The starting design was a 66-residue minibinder of two helices, set against a largely helical target from dynein axonemal assembly factor 10.

Target sequence: MGNEASYPLEMCSHFDADEIKRLGKRFKKLDLDNSGSLSVEEFMSLPELQQNPLVQRVIDIFDTDGNGEVDFKEFIEGVSQFSVKGDKEQKLRFAFRIYDMDKDGYISNGELFQVLKMMVGNNLKDTQLQQIVDKTIINADKDGDGRISFEEFCAL

Starting binder: QNSPSSNKFYFAKRHKLVLRAIWLFLERFLRRLFRGDDDDDEEEEELEEEEKEAIRELIRVLRALA

This is the structural model for those sequences.
């Protein structure tokens, strides 16, 4: 019973029907137990996704239920929201969610370090990067709780 | 040696570069997934180079902040 091929194409206004079908085939190929959803780890099994550590952050954002799995509808909705720009606030919210790993609405010192480390790798020493992160938190943290709120993130 | 206005410029530039690198990566990631692995998409190659440049500039800015 392969009924998931009928996902509404209007949910992804910037991609044509052939593109959606190809993505659906790749998604279904990874869904080995035919559950209709994939774990973040199953997404990370794709060779083309393993090379960039930010992929896990993006897939985790698509997991809107927070259950550790992404169904095809959630994936297409997430992709469509990214491809349909126009609202600066939505772009800033998506970028904020890249940092907010535990989804508590704040960027912690550790989360800021991890994202910057993912991007620059060994091109800076960990001690140098940690000092930059500490300075960033001090300069942005208006209420002194050691974290960056969405409002503070946008003011950066 | 460190002026407050100079540091504020580099902090803002760092933030902008991180956002740019994230968006360039996301666009390239989506193009790769939608087009398949045998596609010779010139725009994907341009996006990859722009992403690499944003990351190189981010590294320069972070070194100036350290």
């Amino acid at each position: 019973m392969g009924n998931e091929a009928s996902y509404p194409l209007e949910m992804c206004s910037h991609f044509d029907a052939d593109e959606i079908k190809r993505l659906g085939k790749r998604f279904k190929k990874l869904d080995l137990d035919n559950s209709g959803s994939l774990s973040v780890e199953e997404f990370m099994s794709l060779p083309e996704l393993q090379q960039n550590p930010l992929v896990q952050r993006v897939i985790d954002i698509f997991d809107t239920d927070g259950n550790g799995e992404v169904d095809f509808k959630e994936f297409i909705e997430g992709v469509s929201q990214f491809s349909v720009k126009g609202d600066k606030e939505q772009k800033l919210r998506f970028a904020f969610r890249i940092y907010d790993m535990d989804k508590d609405g704040y960027i912690s010192n550790g989360e800021l370090f991890q994202v910057l480390k993912m991007m620059v790798g060994n091109n800076l020493k960990d001690t140098q990067l940690q000092q930059i992160v500490d300075k960033t938190i001090i300069n942005a943290d208006k209420d002194g709780d050691g974290r960056i709120s969405f409002e503070e993130f946008c003011a950066l | 040696q460190n002026s407050p206005s100079s540091n504020k410029f580099y902090f803002a530039k760092r933030h902008k570069l991180v956002l740019r690198a994230i968006w360039l990566f996301l666009e390239r990631f989506l193009r790769r997934l939608f087009r398949g692995d045998d596609d010779d998409d010139e725009e994907e190659e341009e996006l990859e180079e722009e992403e690499k440049e944003a990351i190189r500039e981010l590294i320069r800015v972070l070194r100036a902040l350290a």

The binder's first helix laid Ile22, Trp23, Phe25, Leu26 and Phe29 along a hydrophobic surface that included the target's Val55, Phe82, Phe94 and Ile98. Its second helix rested on the target's Met119, Val120, Leu124 and Ile132. All structures and binding effects here came from calculation, not experiment.

Each candidate was built on the best design so far, the template, and compared with it. Swapped residues are always the binder's, and the partners they touch are the target's.

## Candidate 1

Arg35Asn changed a loop residue with no steady partner. It would seem that the swap left predicted affinity where it was. Asn35 only grazed the target's Arg22 and Arg26, so probably little was at stake. The template stayed.

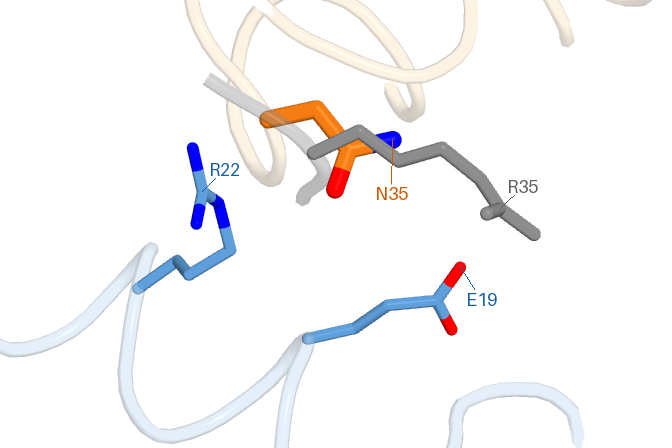
Arg35Asn near the target's Glu19 and Arg22, with the old side chain gray, the new one orange and target residues blue. In every panel, a dashed line is a polar contact in that particular model; the text counts only contacts that most of the models share.

## Candidate 2

Leu19Ile, Phe34Tyr and Leu58Phe came together. Leu19 had brushed Leu92, Ala95 and Phe153, and Leu58 had sat on Met119 and Val120. Phe34 had covered Phe15, Glu19, Leu23 and Val79, with a backbone hydrogen bond to Arg22. If I had to sum up the prediction, it'd be far worse. No reliable pose emerged, so I could not single out a cause.

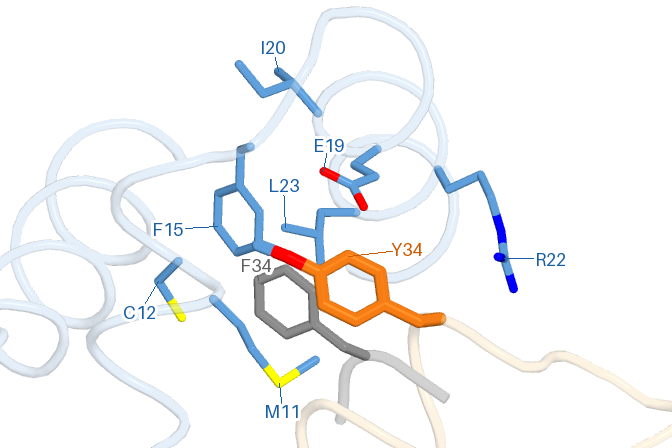
Phe34Tyr beside the target's Phe15, Glu19, Arg22 and Leu23.

## Candidate 3

Trp23Val replaced a ring that lay against Phe82, Lys91 and Phe94. The computed consequence was weaker binding. Val23 hardly reached Phe82, and was presumably too short to fill the space the indole had occupied.

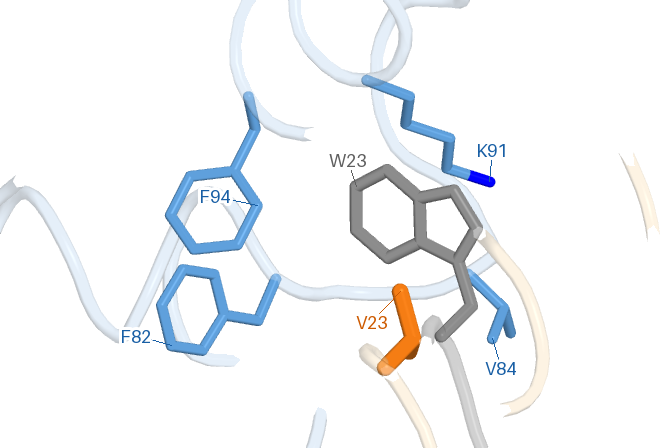
Trp23Val among the target's Phe82, Val84, Lys91 and Phe94.

## Candidate 4

Leu19Ile alone altered the light contact with Leu92, Ala95 and Phe153. On this swap, modelled binding was essentially unaffected. Ile19 still skimmed Leu92 and Ala95, and the binder's Ile22 picked up Phe94. So loose a fit apparently accepted either isomer, and this swap alone could not explain candidate 2. It was not kept.

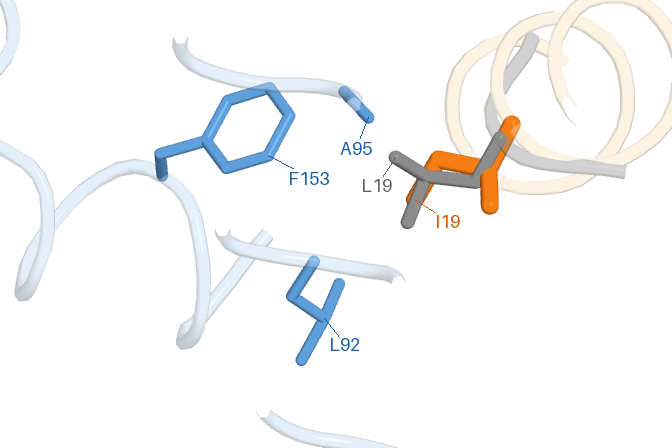
Leu19Ile near the target's Leu92, Ala95 and Phe153.

## Candidate 5

Leu65Arg changed a second-helix residue that leaned on Ile132 and hydrogen-bonded through its backbone to Lys135. It would seem that this lowered predicted affinity. Arg65 just grazed Lys135, while the binder's Phe11 lost Lys135 and its Ala66 lost Gln128. Trading hydrophobic packing for a positive charge near a lysine probably loosened this end.

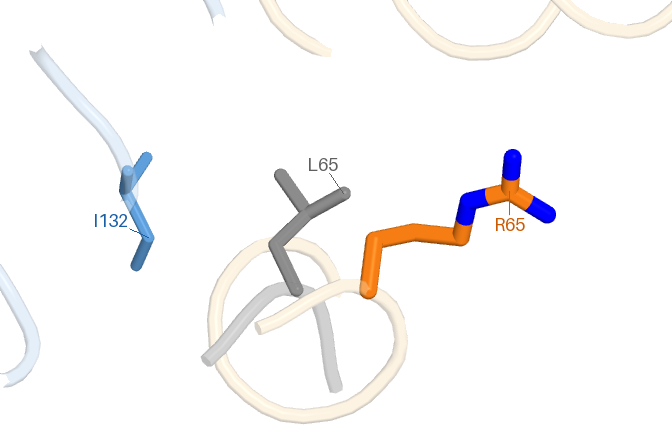
Leu65Arg next to the target's Ile132.

## Candidate 6

This candidate combined Ala21Leu, Trp23Leu and Phe34Arg. Ala21 had scarcely met Met119, Trp23 had rested on Phe82, Lys91 and Phe94, and Phe34 had covered the patch around Phe15. In a word, the prediction was worse. Leu21 reached Met119 and Arg34 formed a salt bridge with Glu19, but Leu23 lost Phe94 and Arg34 lost Leu23 and Val79 of the target. Shrinking Trp23 may have hurt again, though it was not isolated.

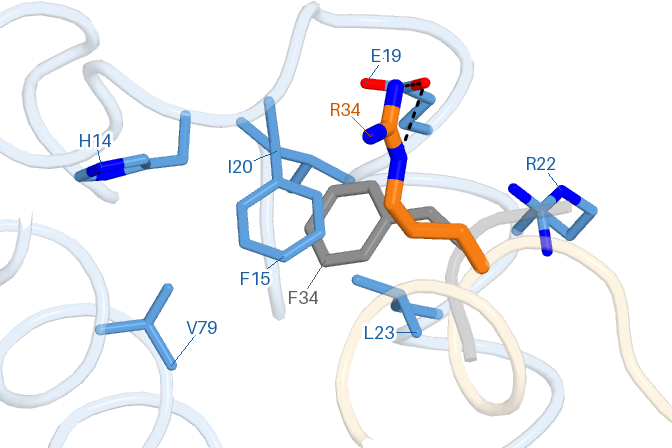
Phe34Arg beside the target's Phe15, Glu19, Leu23 and Val79.

## Candidate 7

Phe34Arg by itself removed the ring from Phe15, Glu19, Leu23 and Val79. In the calculation, binding held. Arg34 paired with Glu19, and that salt bridge plausibly paid for the lost packing. This pointed toward the other swaps in candidate 6, but left the template unchanged.

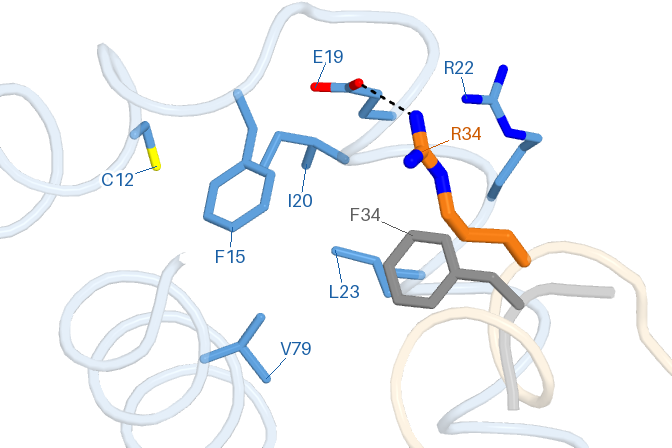
Phe34Arg facing the target's Phe15, Glu19 and Arg22.

## Candidate 8

Phe34Asp put a short acid in place of the same ring, on the Phe15 and Glu19 patch. Here predicted binding suffered. The model found no dependable pose. My inference is that aspartate could neither cover the patch like phenylalanine nor pair with Glu19 like arginine, and might repel it.

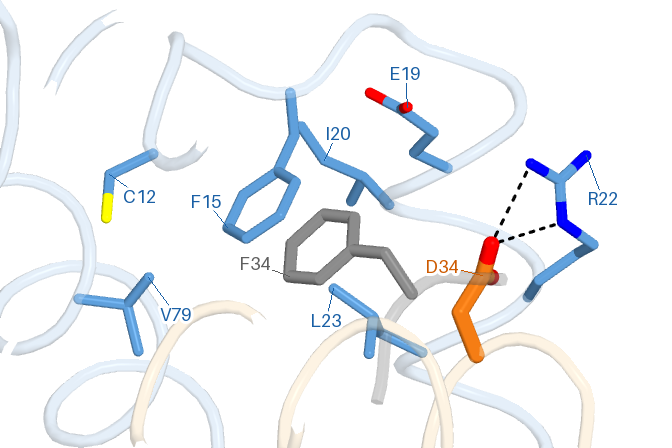
Phe34Asp near the target's Phe15, Glu19 and Arg22.

## Candidate 9

Leu30Phe, Arg32Asn and Phe34Tyr were made at once. Leu30 had touched Val79 and Phe82, Arg32 had touched Glu48, and Phe34 the Phe15 patch. It would seem that the set left computed affinity lower. Phe30 gained Phe15 and Phe62 but left Phe82, and Asn32 added a backbone hydrogen bond to Arg26. Tyr34 hydrogen-bonded to Arg22 but left Phe15 and Val79. The two rings may have competed for room.

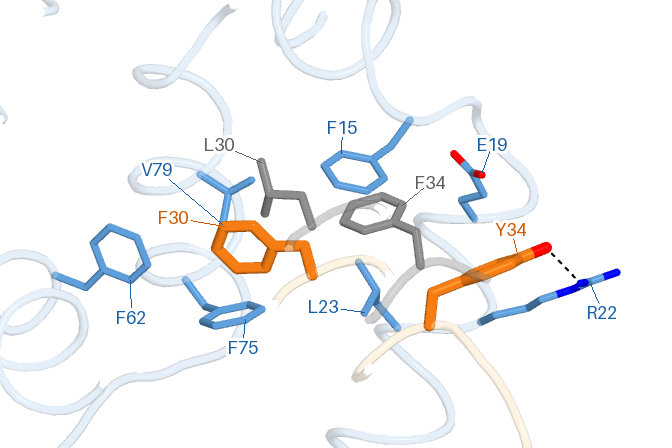
Phe34Tyr and Leu30Phe around the target's Phe15, Arg22, Phe62 and Val79.

## Candidate 10

Next came Phe25His, Leu30Arg and Phe34Ile. Phe25 had lain on Asn52, Leu54 and Val55, Leu30 on Val79 and Phe82, and Phe34 on the Phe15 patch. My word for the modelled result would be neutral. His25 exchanged Val55 for Pro53, Arg30 kept its packing and hydrogen-bonded to the His14 backbone, and Ile34 retained most of the patch. Gains and losses may have cancelled, and none of the swaps was adopted.

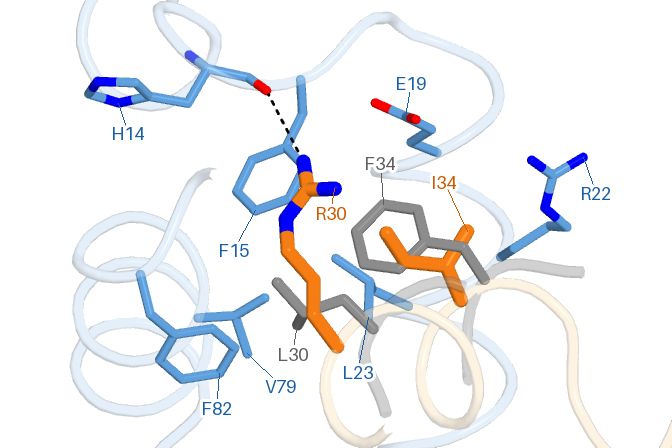
Phe34Ile and Leu30Arg near the target's His14, Phe15, Val79 and Phe82.

## Candidate 11

Arg14Gln, Leu33Phe and Leu58Asn spanned both helices. Arg14 had packed against and hydrogen-bonded to Thr136, Leu33 had touched Phe75, and Leu58 had sat on Met119 and Val120. The predicted consequence was much weaker binding. There was no trustworthy pose to inspect. A polar amide on that hydrophobic pair could be costly, and candidate 2 had also changed Leu58, but neither isolated it.

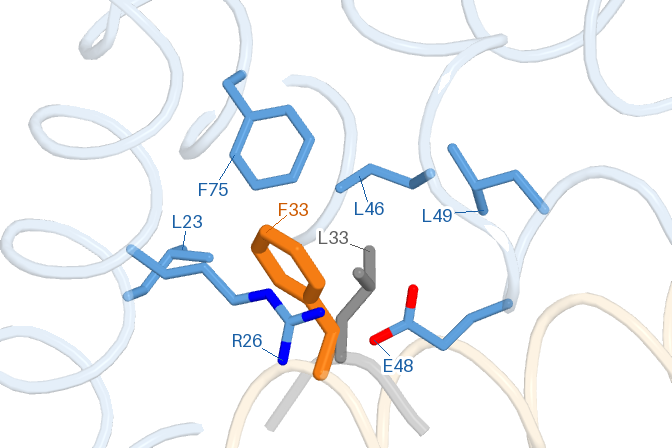
Leu33Phe among the target's Leu23, Leu46, Leu49 and Phe75.

## Candidate 12

Arg14Met replaced the side chain that hydrogen-bonded to Thr136. On the matter of this swap, predicted binding improved, and it became the template. Met14 only brushed Ile132 and Thr136, and the binder's Phe29 gained Phe43, while some like charges drew closer elsewhere. The contacts did not really explain the gain. Perhaps an uncharged, hydrophobic chain was easier to bury there.

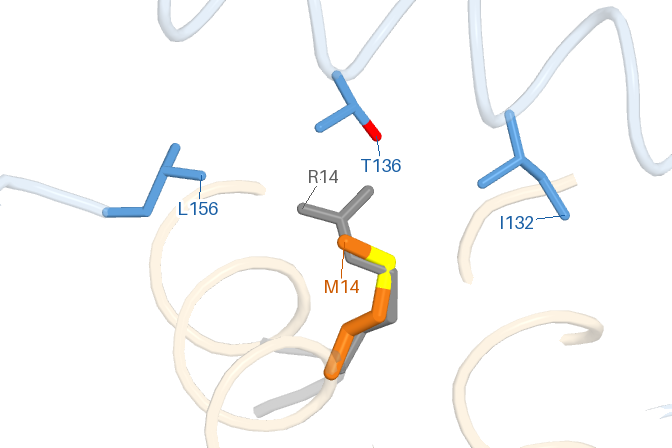
Arg14Met near the target's Ile132, Thr136 and Leu156.

## Candidate 13

Asn7Glu, Glu27Val and Leu30Arg arrived together. Asn7 had no steady partner, Glu27 had grazed Phe82, and Leu30 had rested on Val79 and Phe82. It would seem that they raised computed affinity, and all three entered the template. Glu7 formed a salt bridge with Lys135, and Val27 met Val84. Arg30 preserved the packing, presumably through its aliphatic stem, and hydrogen-bonded to the Phe82 backbone. Any of these could have contributed.

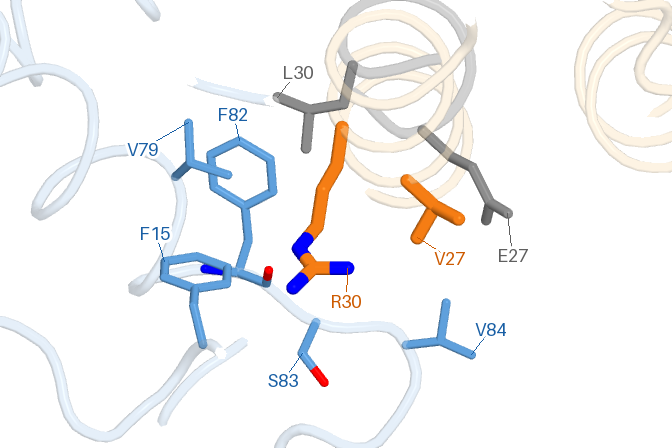
Leu30Arg and Glu27Val beside the target's Val79, Phe82 and Val84.

## Candidate 14

This one carried Leu19Phe, Leu26His and Phe34Asp. Leu19 had packed against Leu92 and Phe153, Leu26 against Phe82 and Phe94, and Phe34 against Phe15, Glu19 and Leu23. Summed up, the prediction was far worse. Phe19 moved to Lys91, Phe94 and Ala95, His26 lost Phe94, and Asp34 merely skimmed Arg22. Aspartate had already fared poorly alone, and a polar ring in the hydrophobic centre may have compounded it.

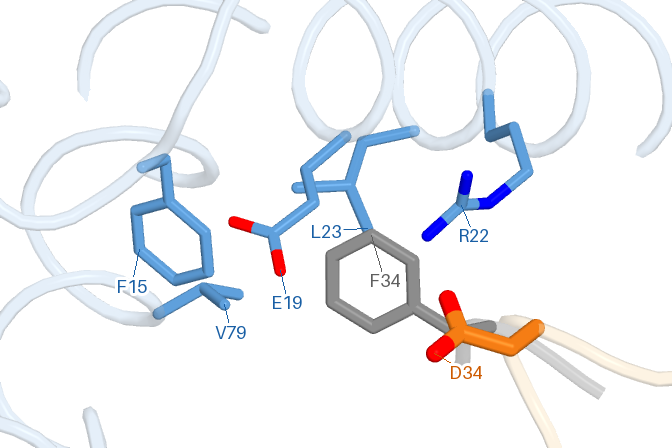
Phe34Asp by the target's Phe15, Glu19, Arg22 and Leu23.

## Candidate 15

Phe29Tyr, Leu33Trp and Ile59Tyr each added bulk. Phe29 had nestled among Phe43, Leu49, Val55, Val58, Phe62 and Phe82, Leu33 had touched Phe75, and Ile59 had touched Val120 and Asn123. The modelled consequence was poorer binding. Trp33 spread widely, reaching Phe43 and Leu46, but Tyr29 kept only Leu49 and Val58. Tyr59 hydrogen-bonded to the Asn123 backbone and lost Val120. I suspect the hydroxyl at 29 suited that greasy pocket badly, though the swaps cannot be separated.

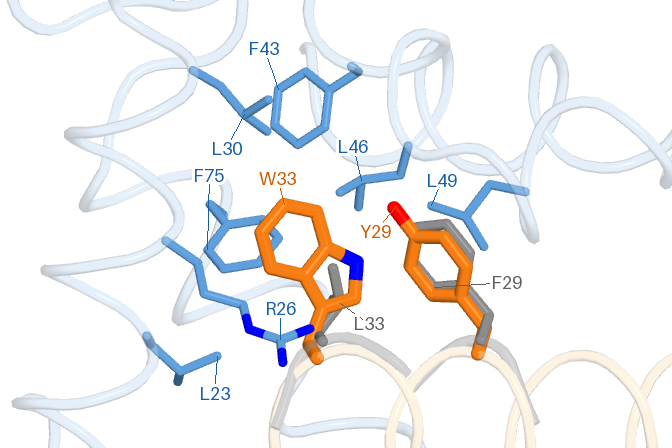
Leu33Trp and Phe29Tyr among the target's Phe43, Leu46, Leu49 and Phe75.

## Candidate 16

Phe11Ile changed a ring that lay on Lys135 and Thr136. As for predicted binding, it improved, giving a new template. Ile11 kept both partners and added Asn139, while the binder's Glu7 packed against Lys135 and its Met14 reached Leu116. The more compact side chain probably let this end of the helix settle closer.

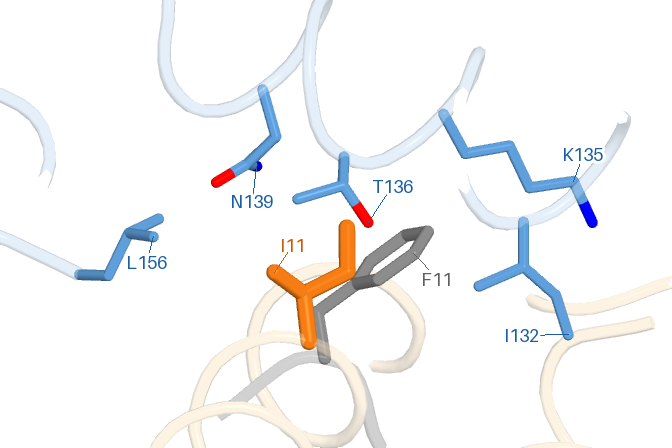
Phe11Ile against the target's Lys135, Thr136 and Asn139.

## Candidate 17

Glu7Arg, Leu26Ile and Phe29Ala were combined. Glu7 had paired with Lys135, Leu26 had touched Phe82 and Phe94, and Phe29 had sat among Leu49, Val58, Phe62 and Phe82. It would seem that expected affinity fell. Ile26 kept its partners, but Arg7 lost the salt bridge and Ala29 hardly reached Leu49. The binder's Arg32 and Arg35 also lost their salt bridges to Glu48. Both the charge reversal and the emptied pocket were plausible causes.

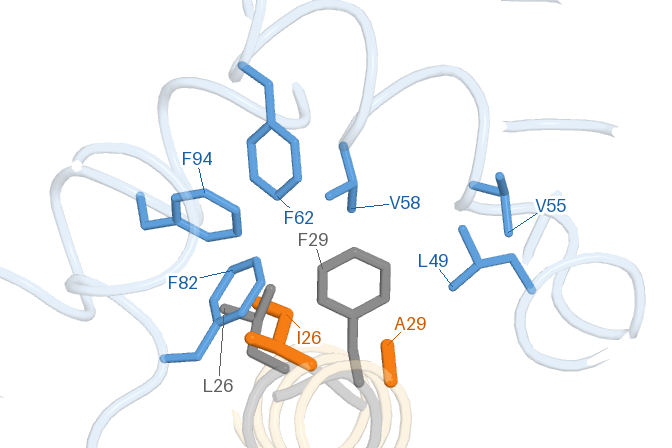
Leu26Ile and Phe29Ala near the target's Leu49, Val58, Phe82 and Phe94.

## Candidate 18

Ile22Lys altered the residue resting on Ile98. I'd sum up the computed result as far worse. Lys22 still touched Ile98, reached Met119 and hydrogen-bonded to the Ala95 backbone, but the binder's Leu19 lost Leu92. Most likely, the new hydrogen bond could not repay the cost of burying a charge without an acidic partner.

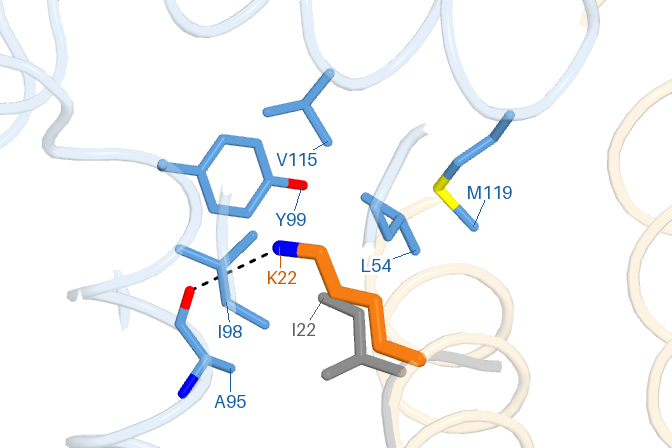
Ile22Lys among the target's Ala95, Ile98, Tyr99 and Met119.

## What the target wants

The best design was candidate 16, which carried Asn7Glu, Phe11Ile, Arg14Met, Glu27Val and Leu30Arg. It had a confidently modelled interface and was predicted to bind far better than the start.

Final binder: QNSPSSEKFYIAKMHKLVLRAIWLFLVRFRRRLFRGDDDDDEEEEELEEEEKEAIRELIRVLRALA

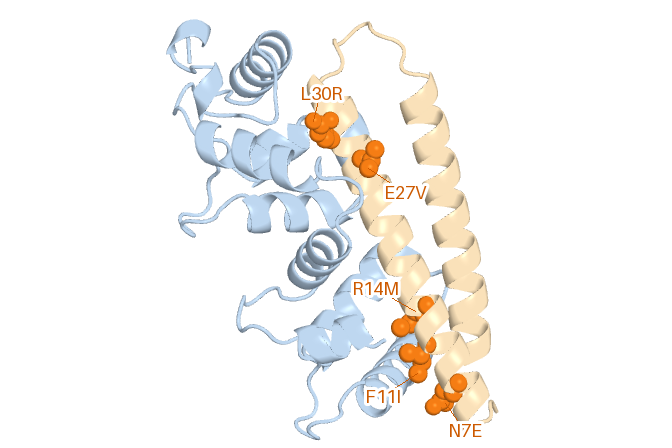
The final complex, with the target pale blue, the binder pale orange and the side chains that differ from the start as orange spheres.

The predictions favored a hydrophobic centre on the binder's first helix: an uncharged aliphatic residue at 22 against the target's Ile98, and a large ring at 23 against its Phe82 and Lys91. Grouped swaps suggested keeping an aliphatic residue at 26 and phenylalanine at 29. On the second helix, leucine at 65 suited the target's Ile132, and leucine at 58 probably suited its Met119 and Val120.

Near the target's Thr136, the predictions preferred isoleucine at 11 and methionine at 14. Charges fitted best where they found partners, as the binder's Glu7 did with the target's Lys135, though Glu7, Val27 and Arg30 helped only as a set. Binder position 34 accepted either a ring to cover the target's Phe15 or an arginine to pair with its Glu19. The calculations argued against lysine at 22, a small residue at 23, aspartate at 34 and arginine at 65.